# Substitutions in a minibinder against an HPF/RaiA family protein

The surface covered by the binder was formed by two helices and their adjoining loops on an HPF/RaiA family ribosome-associated protein from Bacteroidota. One helix presented small and aromatic residues flanked by acidic ones. The other contributed a glutamine, a lysine and a pair of aspartates.

Target sequence: MEILINSDNEVKMDQAGKDYFRAELQDSLKRFEDYVTRFEVYFSDETSNKDTPGDQKCVIEARIKGRNPEIVTSHASAQKAAFDASIDKIRTVLDRVIDQQRGH

Starting binder, a helical protein of 94 residues: QSSSPIKALQGEGFKKARKKGVFKVFIRSEIFAELWDLLMRVANNPTEEVFEEAERRLEELKRRAIEEFGDNEDIEKLFEIVLEDVREARREAQ

The two are predicted to dock like this:
């Protein structure tokens, strides 16, 4: 299971930060490793100006064996919170997809 | 040398602790989200003003963590390590 962490130029994230999120995703979504070949995470800072509450965006794309990829998006004032929300969303989506593949 | 206190979140102690029940809840908390933002700010803007604020906020965040989660050895160790990394980064910037 491959995990790629991407950020735009407005999200200043060094390798230590990327390594943290890679490990967190691996731990949270490990049970899908036989179904998902690749997760891609995209962080962006969409805060409109410096005097407003933060608007951190986290997109997670899951590339599923034999199916179209699934993509989720979350926004939060804190980067970690946006990531956590997207983890919850993609987990729910993958549970549904895998249940459908098992053919109730 | 090491200028990023986020490295505290990469250590073997942290990796082991994040699998434990109470600590798993803590890393999903608003307190941890604020800790993360603070560490990112220190890493991106290593000035004396930011370091001084970071040390004050780390003590406040630790107090809030104890209040919400109780005394927890792994949470206390995390704050100790993070504070020392911030202090080391502060010394290196001088």
């Amino acid at each position: 299971m491959e995990i790629l962490i991407n950020s735009d130029n407005e999200v200043k994230m060094d390798q230590a930060g990327k390594d943290y999120f890679r490990a967190e995703l691996q731990d949270s979504l490990k049970r899908f490793e036989d179904y998902v070949t690749r997760f891609e995470v995209y962080f962006s800072d969409e805060t409109s100006n410096k005097d407003t509450p933060g608007d951190q965006k986290c997109v997670i794309e899951a590339r599923i064996k034999g199916r179209n990829p699934e993509i989720v998006t979350s926004h939060a004032s804190a980067q970690k919170a946006a990531f956590d929300a997207s983890i919850d969303k993609i987990r729910t989506v993958l549970d549904r997809v895998i249940d459908q593949q098992r053919g109730h | 040398q090491s200028s990023s206190p986020i490295k505290a979140l990469q250590g073997e102690g942290f990796k082991k602790a994040r699998k434990k029940g109470v600590f798993k809840v803590f890393i999903r908390s608003e307190i941890f989200a604020e800790l993360w933002d603070l560490l990112m700010r220190v890493a991106n803007n290593p000035t004396e003003e930011v370091f001084e604020e970071a040390e004050r906020r780390l003590e406040e965040l630790k107090r809030r963590a104890i209040e919400e989660f109780g005394d927890n050895e792994d949470i206390e160790k995390l704050f100790e390590i993070v504070l020392e990394d911030v202090r080391e980064a502060r010394r290196e910037a001088q």

In the starting model, binder residues I6, L9, Q10, F14 and R18 lay along the target helix bearing A16, G17 and Y20. Binder F32 and W36 reached between target Y20 and K80. At the edges, binder M40 and N44 met the target loop containing K12 and M13, and binder R28 paired with target D84 and D88.

All structures and binding effects described here were predicted by computation, and none was measured. A script chose the substitutions, and each variant was made from the running best and compared with it.

## L9→P

Computed binding went down sharply with L9→P. The leucine, in binder helix 1, had rested against target Y20, whereas the variant could not be placed reliably on the target. Proline lacks the backbone NH that a helix uses for hydrogen bonding, so it may have distorted the helix as well as removing a hydrophobic contact.

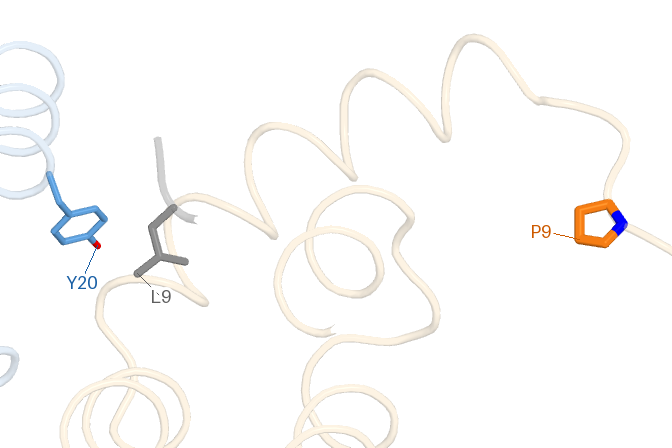
L9→P is laid onto the earlier design's pose, with the old side chain gray, the new one orange and target Y20 blue. Here and below, any dashes link polar atoms that lie close in one sampled model; the discussion ignores those that don't recur across predictions.

## Q10→S and W36→R

Together, Q10→S and W36→R sent computed binding far down. Binder Q10 had hydrogen-bonded to the backbone of target A16. W36, in binder helix 4, had nestled among target G17, Y20, F21 and K80 and hydrogen-bonded to Q79. No dependable complex emerged. A positive charge would probably fit poorly among aromatic rings and a lysine, although the two substitutions were not separated.

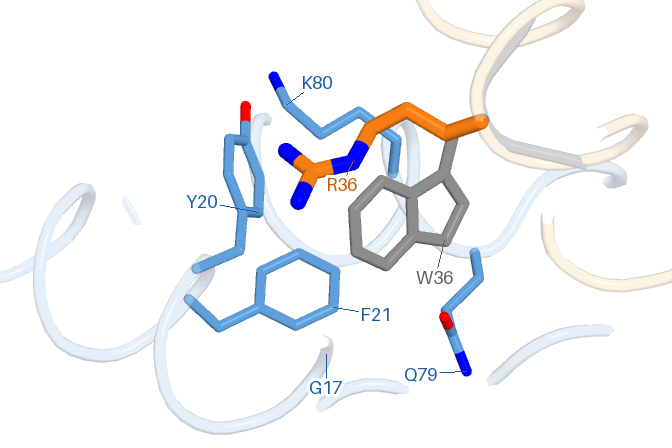
W36→R is laid onto the earlier pose among target G17, Y20, F21, Q79 and K80.

## F14→Y

With F14→Y, computed binding went up. The phenylalanine in binder helix 2 had leaned on target Y20, and tyrosine kept that contact while adding a hydrogen bond to the same residue. The gain plausibly came from supplying a polar partner without giving up the ring. This variant became the running best.

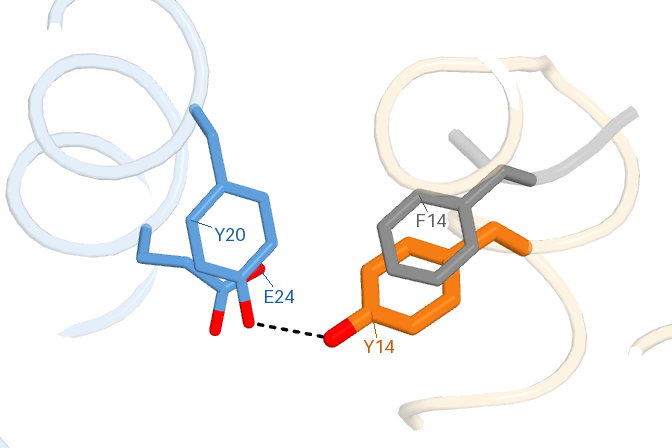
F14→Y is shown with target Y20 and E24.

## F32→D

F32→D brought a large drop in computed binding. In the running best, this helix 4 ring lay against target K80, but with aspartate the binder's placement became uncertain. Although an acid can pair with lysine, the result suggests that the site called for a broad nonpolar surface against the lysine's hydrocarbon stem.

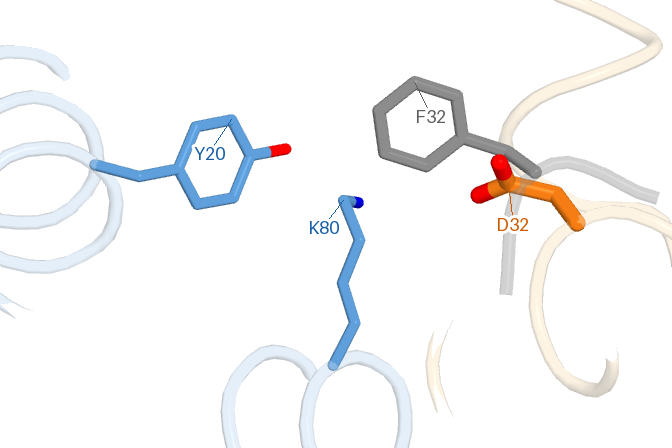
F32→D appears beside target Y20 and K80.

## I6→Q

Computed binding fell after I6→Q. Isoleucine in binder helix 1 had covered target A16 and G17, while glutamine only grazed target D14 and A16. Alanine and glycine leave a shallow patch on a helix, which a branched hydrophobic side chain probably covered better than a flexible polar one.

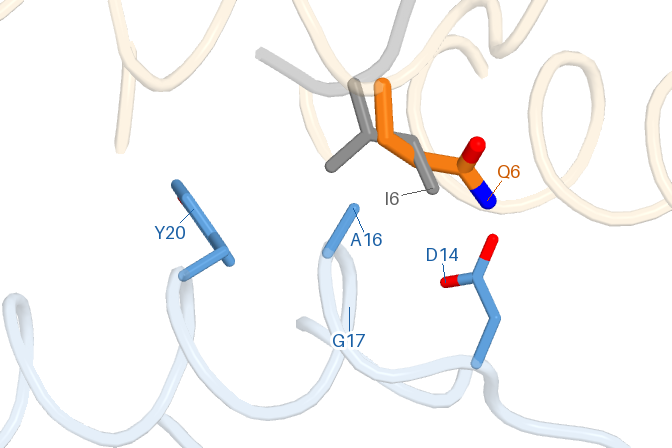
I6→Q is shown with target D14, A16, G17 and Y20.

## D37→T

D37→T left computed binding about the same. The aspartate in binder helix 4 had brushed target A78 and Q79, and threonine brushed only A78. Such marginal contact apparently placed little demand on the side chain. The running best kept D37.

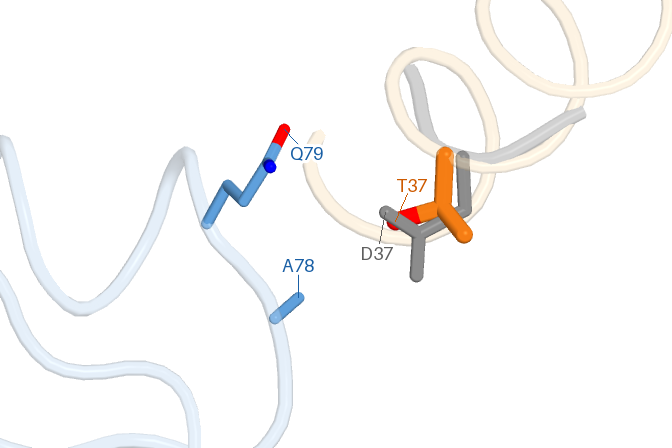
D37→T appears next to target A78 and Q79.

## M40→E and N44→D

The pair M40→E and N44→D lowered computed binding greatly. On binder helix 4, M40 had packed against target M13, and N44 had hydrogen-bonded to the backbone of target K12. The variant had no trustworthy bound arrangement. Glutamate put charge at a nonpolar contact, and aspartate removed the amide's ability to donate a hydrogen bond. Either or both could have been responsible.

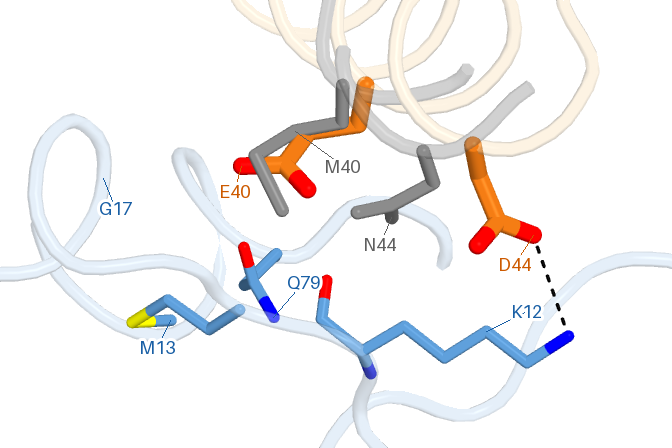
M40→E and N44→D are shown with target K12, M13, G17 and Q79.

## W36→D

Computed binding went down steeply with W36→D. The binder's indole had spanned target G17, Y20, F21 and K80 and bonded to Q79, and without it no convincing complex was predicted. This single substitution showed that the position was sensitive in its own right, presumably because a short, charged side chain could not fill the space between the target helices.

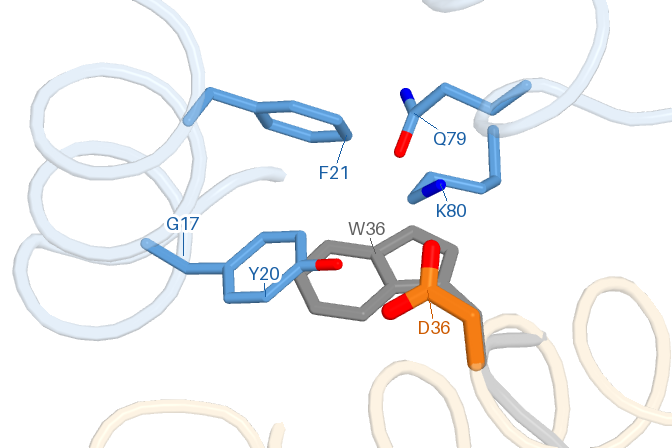
W36→D is overlaid on the earlier pose with target G17, Y20, F21, Q79 and K80.

## A33→L and M40→H

Combining A33→L with M40→H drove computed binding far down. In binder helix 4, A33 had made only glancing contact with target A78, while M40 had rested on target M13. The variant's position on the target was unresolved. Leucine may have crowded the interface, or histidine may have replaced the flexible, nonpolar methionine poorly.

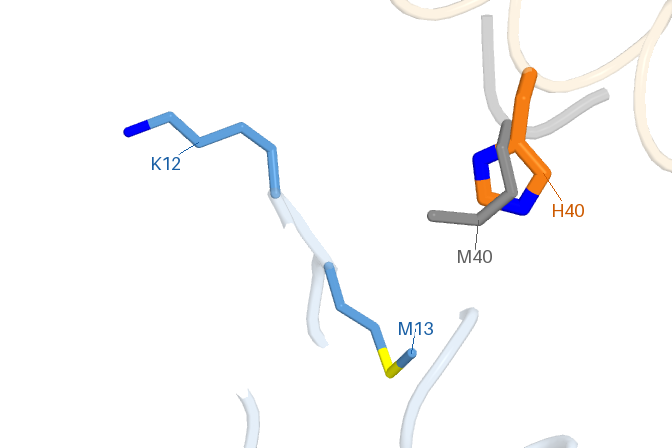
M40→H appears beside target K12 and M13.

## I6→M and M40→E

Computed binding declined with I6→M and M40→E. Binder residue 6 now only skimmed target A16 and G17, and residue 40 traded its packing against target M13 for faint contacts with K12, M13 and Q79. Looser packing at either site could explain the loss. It was milder than when M40→E accompanied N44→D, hinting that N44→D had contributed to that earlier drop.

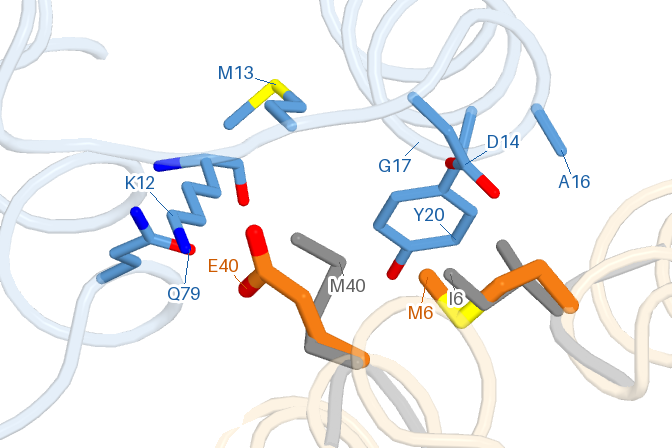
I6→M and M40→E are shown with target residues including K12, M13, A16, G17 and Q79.

## R28→I

R28→I cut computed binding severely. The arginine in binder helix 3 had lain against target D84 and formed a salt bridge with D88, while the isoleucine variant could not be positioned with confidence. Isoleucine has neither arginine's reach nor its charge, and probably left this acidic patch without a partner.

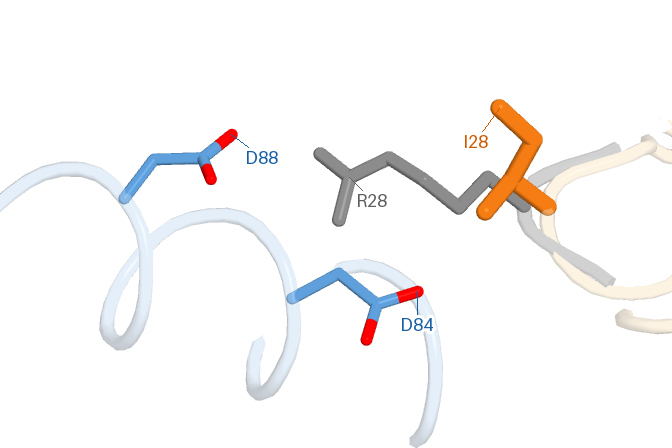
R28→I is shown with target D84 and D88.

## F32→G

With F32→G, computed binding dropped a long way. The binder lost the ring that had met target K80, and no reliable binding geometry remained. Glycine can also destabilize a helix, but the similar result with aspartate pointed to the missing ring as a likely common cause.

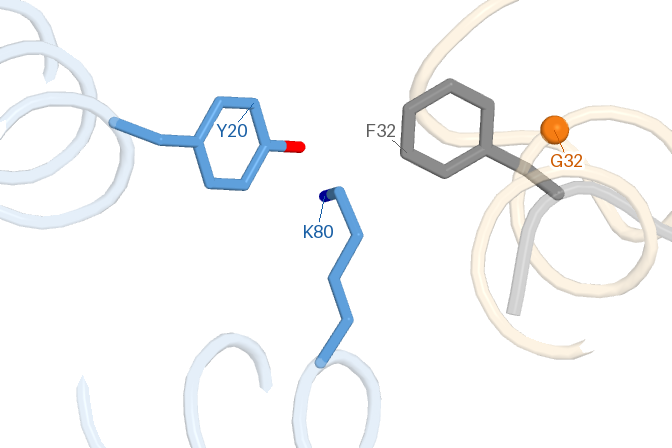
F32→G appears with target Y20 and K80.

## Q1→N and V82→L

Computed binding went up sharply with Q1→N and V82→L. Neither the binder's N-terminal residue nor position 82, in its helix 6, made persistent contact with the target before or after, so contacts did not explain the gain. Leucine might have improved the binder's own helical structure, but neither substitution was tested alone. Both joined F14→Y in the running best.

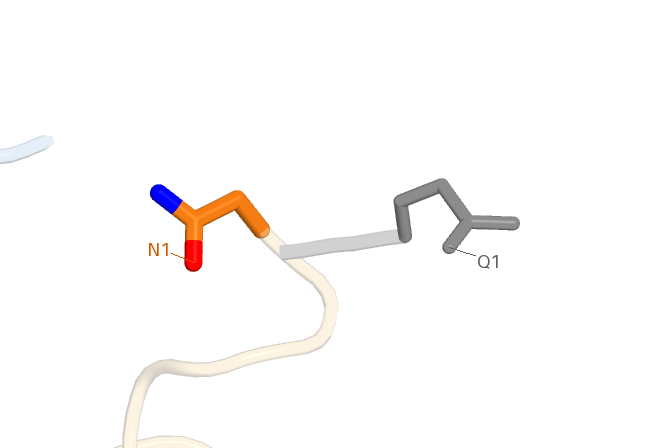
Q1→N is shown with the old binder laid onto the new pose and no target residue near enough to draw.

## Q10→R

Q10→R moved computed binding down. In the running best, this helix 1 glutamine lay against target D19, and arginine touched both D19 and Y20. No salt bridge appeared despite the neighboring acid. The wider contact thus brought no predicted benefit, and the cause of the loss was unclear.

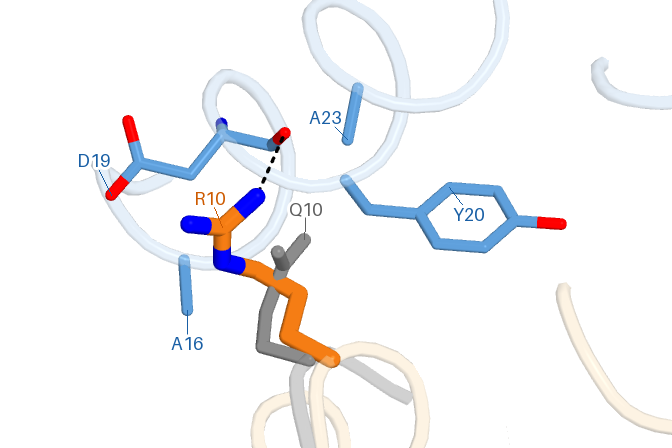
Q10→R is shown among target A16, D19, Y20 and A23.

## L9→E and N44→S

A large fall in computed binding followed L9→E and N44→S. Binder L9 had packed against target Y20, while binder N44 had touched target K12 and hydrogen-bonded to its backbone. The variant yielded no well-defined complex. Glutamate is a poor stand-in for leucine against a ring, and serine may have been too short to reach the loop, but their shares of the loss were unknown.

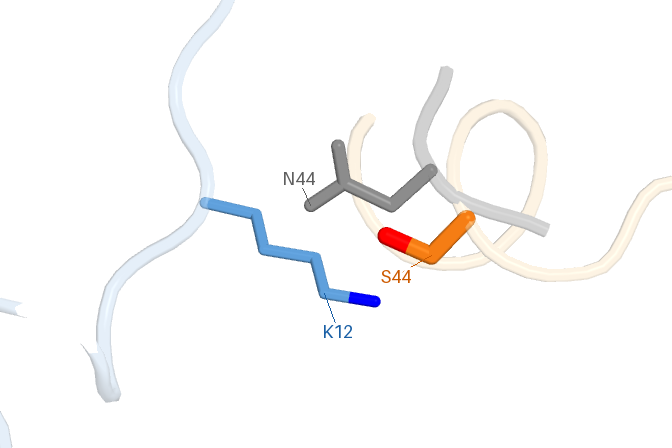
N44→S is laid onto the earlier pose beside target K12.

## D85→G

Computed binding rose with D85→G. Neither residue at this position in binder helix 6 engaged the target consistently, so the contacts offered no explanation. Removing a negative charge might have eased long-range repulsion from the acidic target surface, though this was conjecture. The substitution was carried forward in the running best.

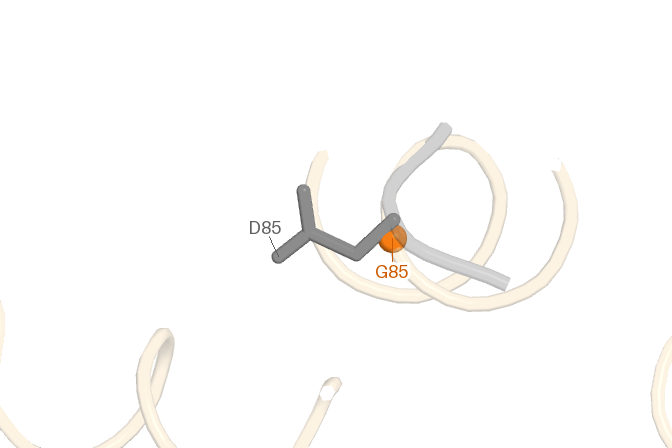
D85→G is shown with no target residue close enough to draw.

## K24→R

After K24→R, computed binding was essentially unchanged. The exchange preserved a positive charge in binder helix 3, and neither side chain held a lasting contact with the target, which was consistent with the neutral result. The running best retained K24.

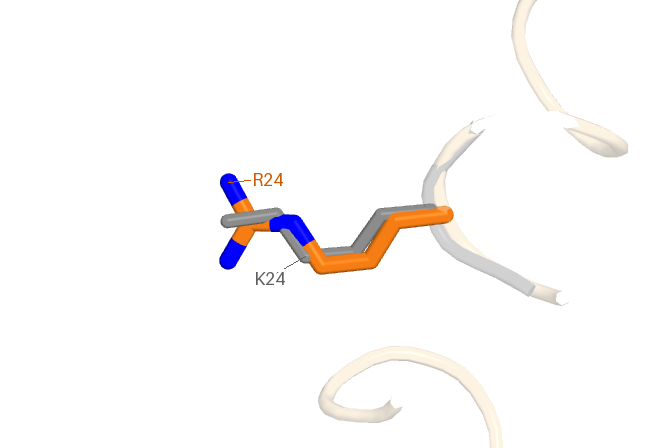
K24→R is shown with no target residue within drawing range.

## N44→Y

N44→Y took computed binding far down. Tyrosine in binder helix 4 packed against target K12 and M13 and hydrogen-bonded to the backbone of M13 and D14, but lost asparagine's bond to the K12 backbone. Elsewhere, binder R28 came close to the like-charged target R91. The bulky ring may have shifted the binder, gaining local contacts at the expense of the overall fit.

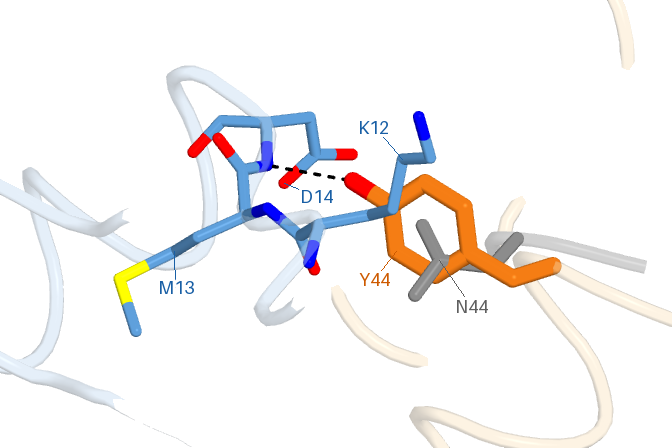
N44→Y appears with target K12, M13 and D14.

## W36→L

Computed binding went down with W36→L. Leucine still contacted target Y20, F21 and K80, but lost G17 and the hydrogen bond to Q79, while binder I6 picked up contact with target G17. The loss was smaller than with aspartate, suggesting that a hydrophobic side chain could do part of tryptophan's job.

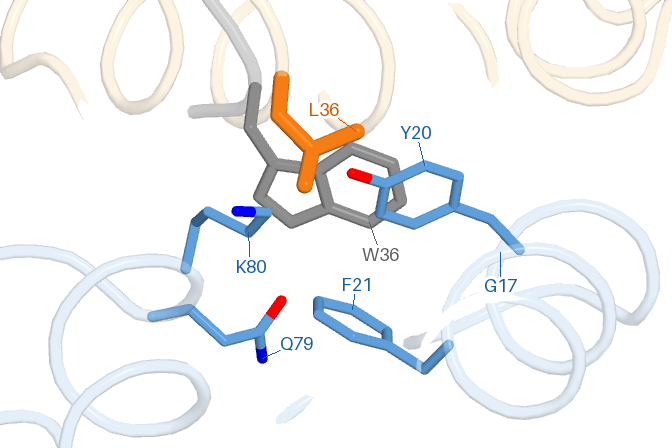
W36→L is shown among target G17, Y20, F21, Q79 and K80.

## The resulting design and what the target wants

The best design overall carried Q1→N, F14→Y, V82→L and D85→G. Its computed binding was far above that of the start, and its interface was predicted with confidence.

Final sequence: NSSSPIKALQGEGYKKARKKGVFKVFIRSEIFAELWDLLMRVANNPTEEVFEEAERRLEELKRRAIEEFGDNEDIEKLFEILLEGVREARREAQ

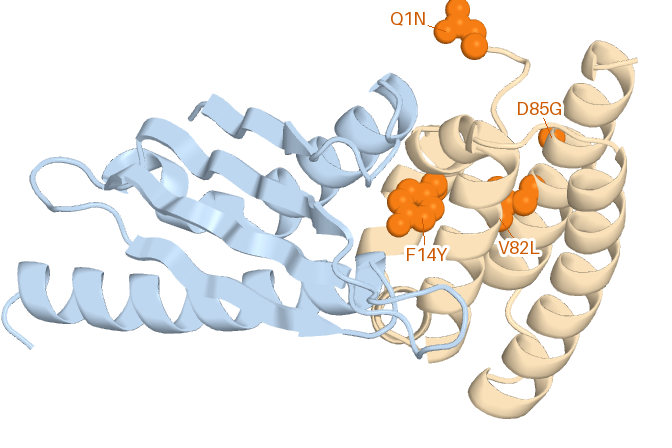
The whole final complex is shown with the target pale blue, the binder pale orange and the side chains that differ from the start as orange spheres.

The predictions favored an aromatic center on the binder: tryptophan at 36 between the target helices, phenylalanine at 32 against target Y20 and K80, and tyrosine at 14, which hydrogen-bonded to target Y20 and E24 in the final model. Around it they favored hydrophobic residues, with binder I6 over target A16, L9 against target Y20 and M40 against target M13. The evidence for M40 came only from paired substitutions.

At the rim, the predictions preferred binder R28 opposite target D84 and D88, and the neutral amides Q10 and N44 for bonding to the target backbone. Binder R18 and K19 also formed modelled salt bridges with the target's E24 and D27 patch, but were never varied.

The predictions disfavored shrinking the central rings, putting polar or charged groups at nonpolar contacts, placing proline in helix 1 and replacing N44 with a bulky ring. They favored keeping those contacts while exploring positions away from the interface, where N1 with L82, and then G85, raised computed binding for reasons the contacts did not reveal.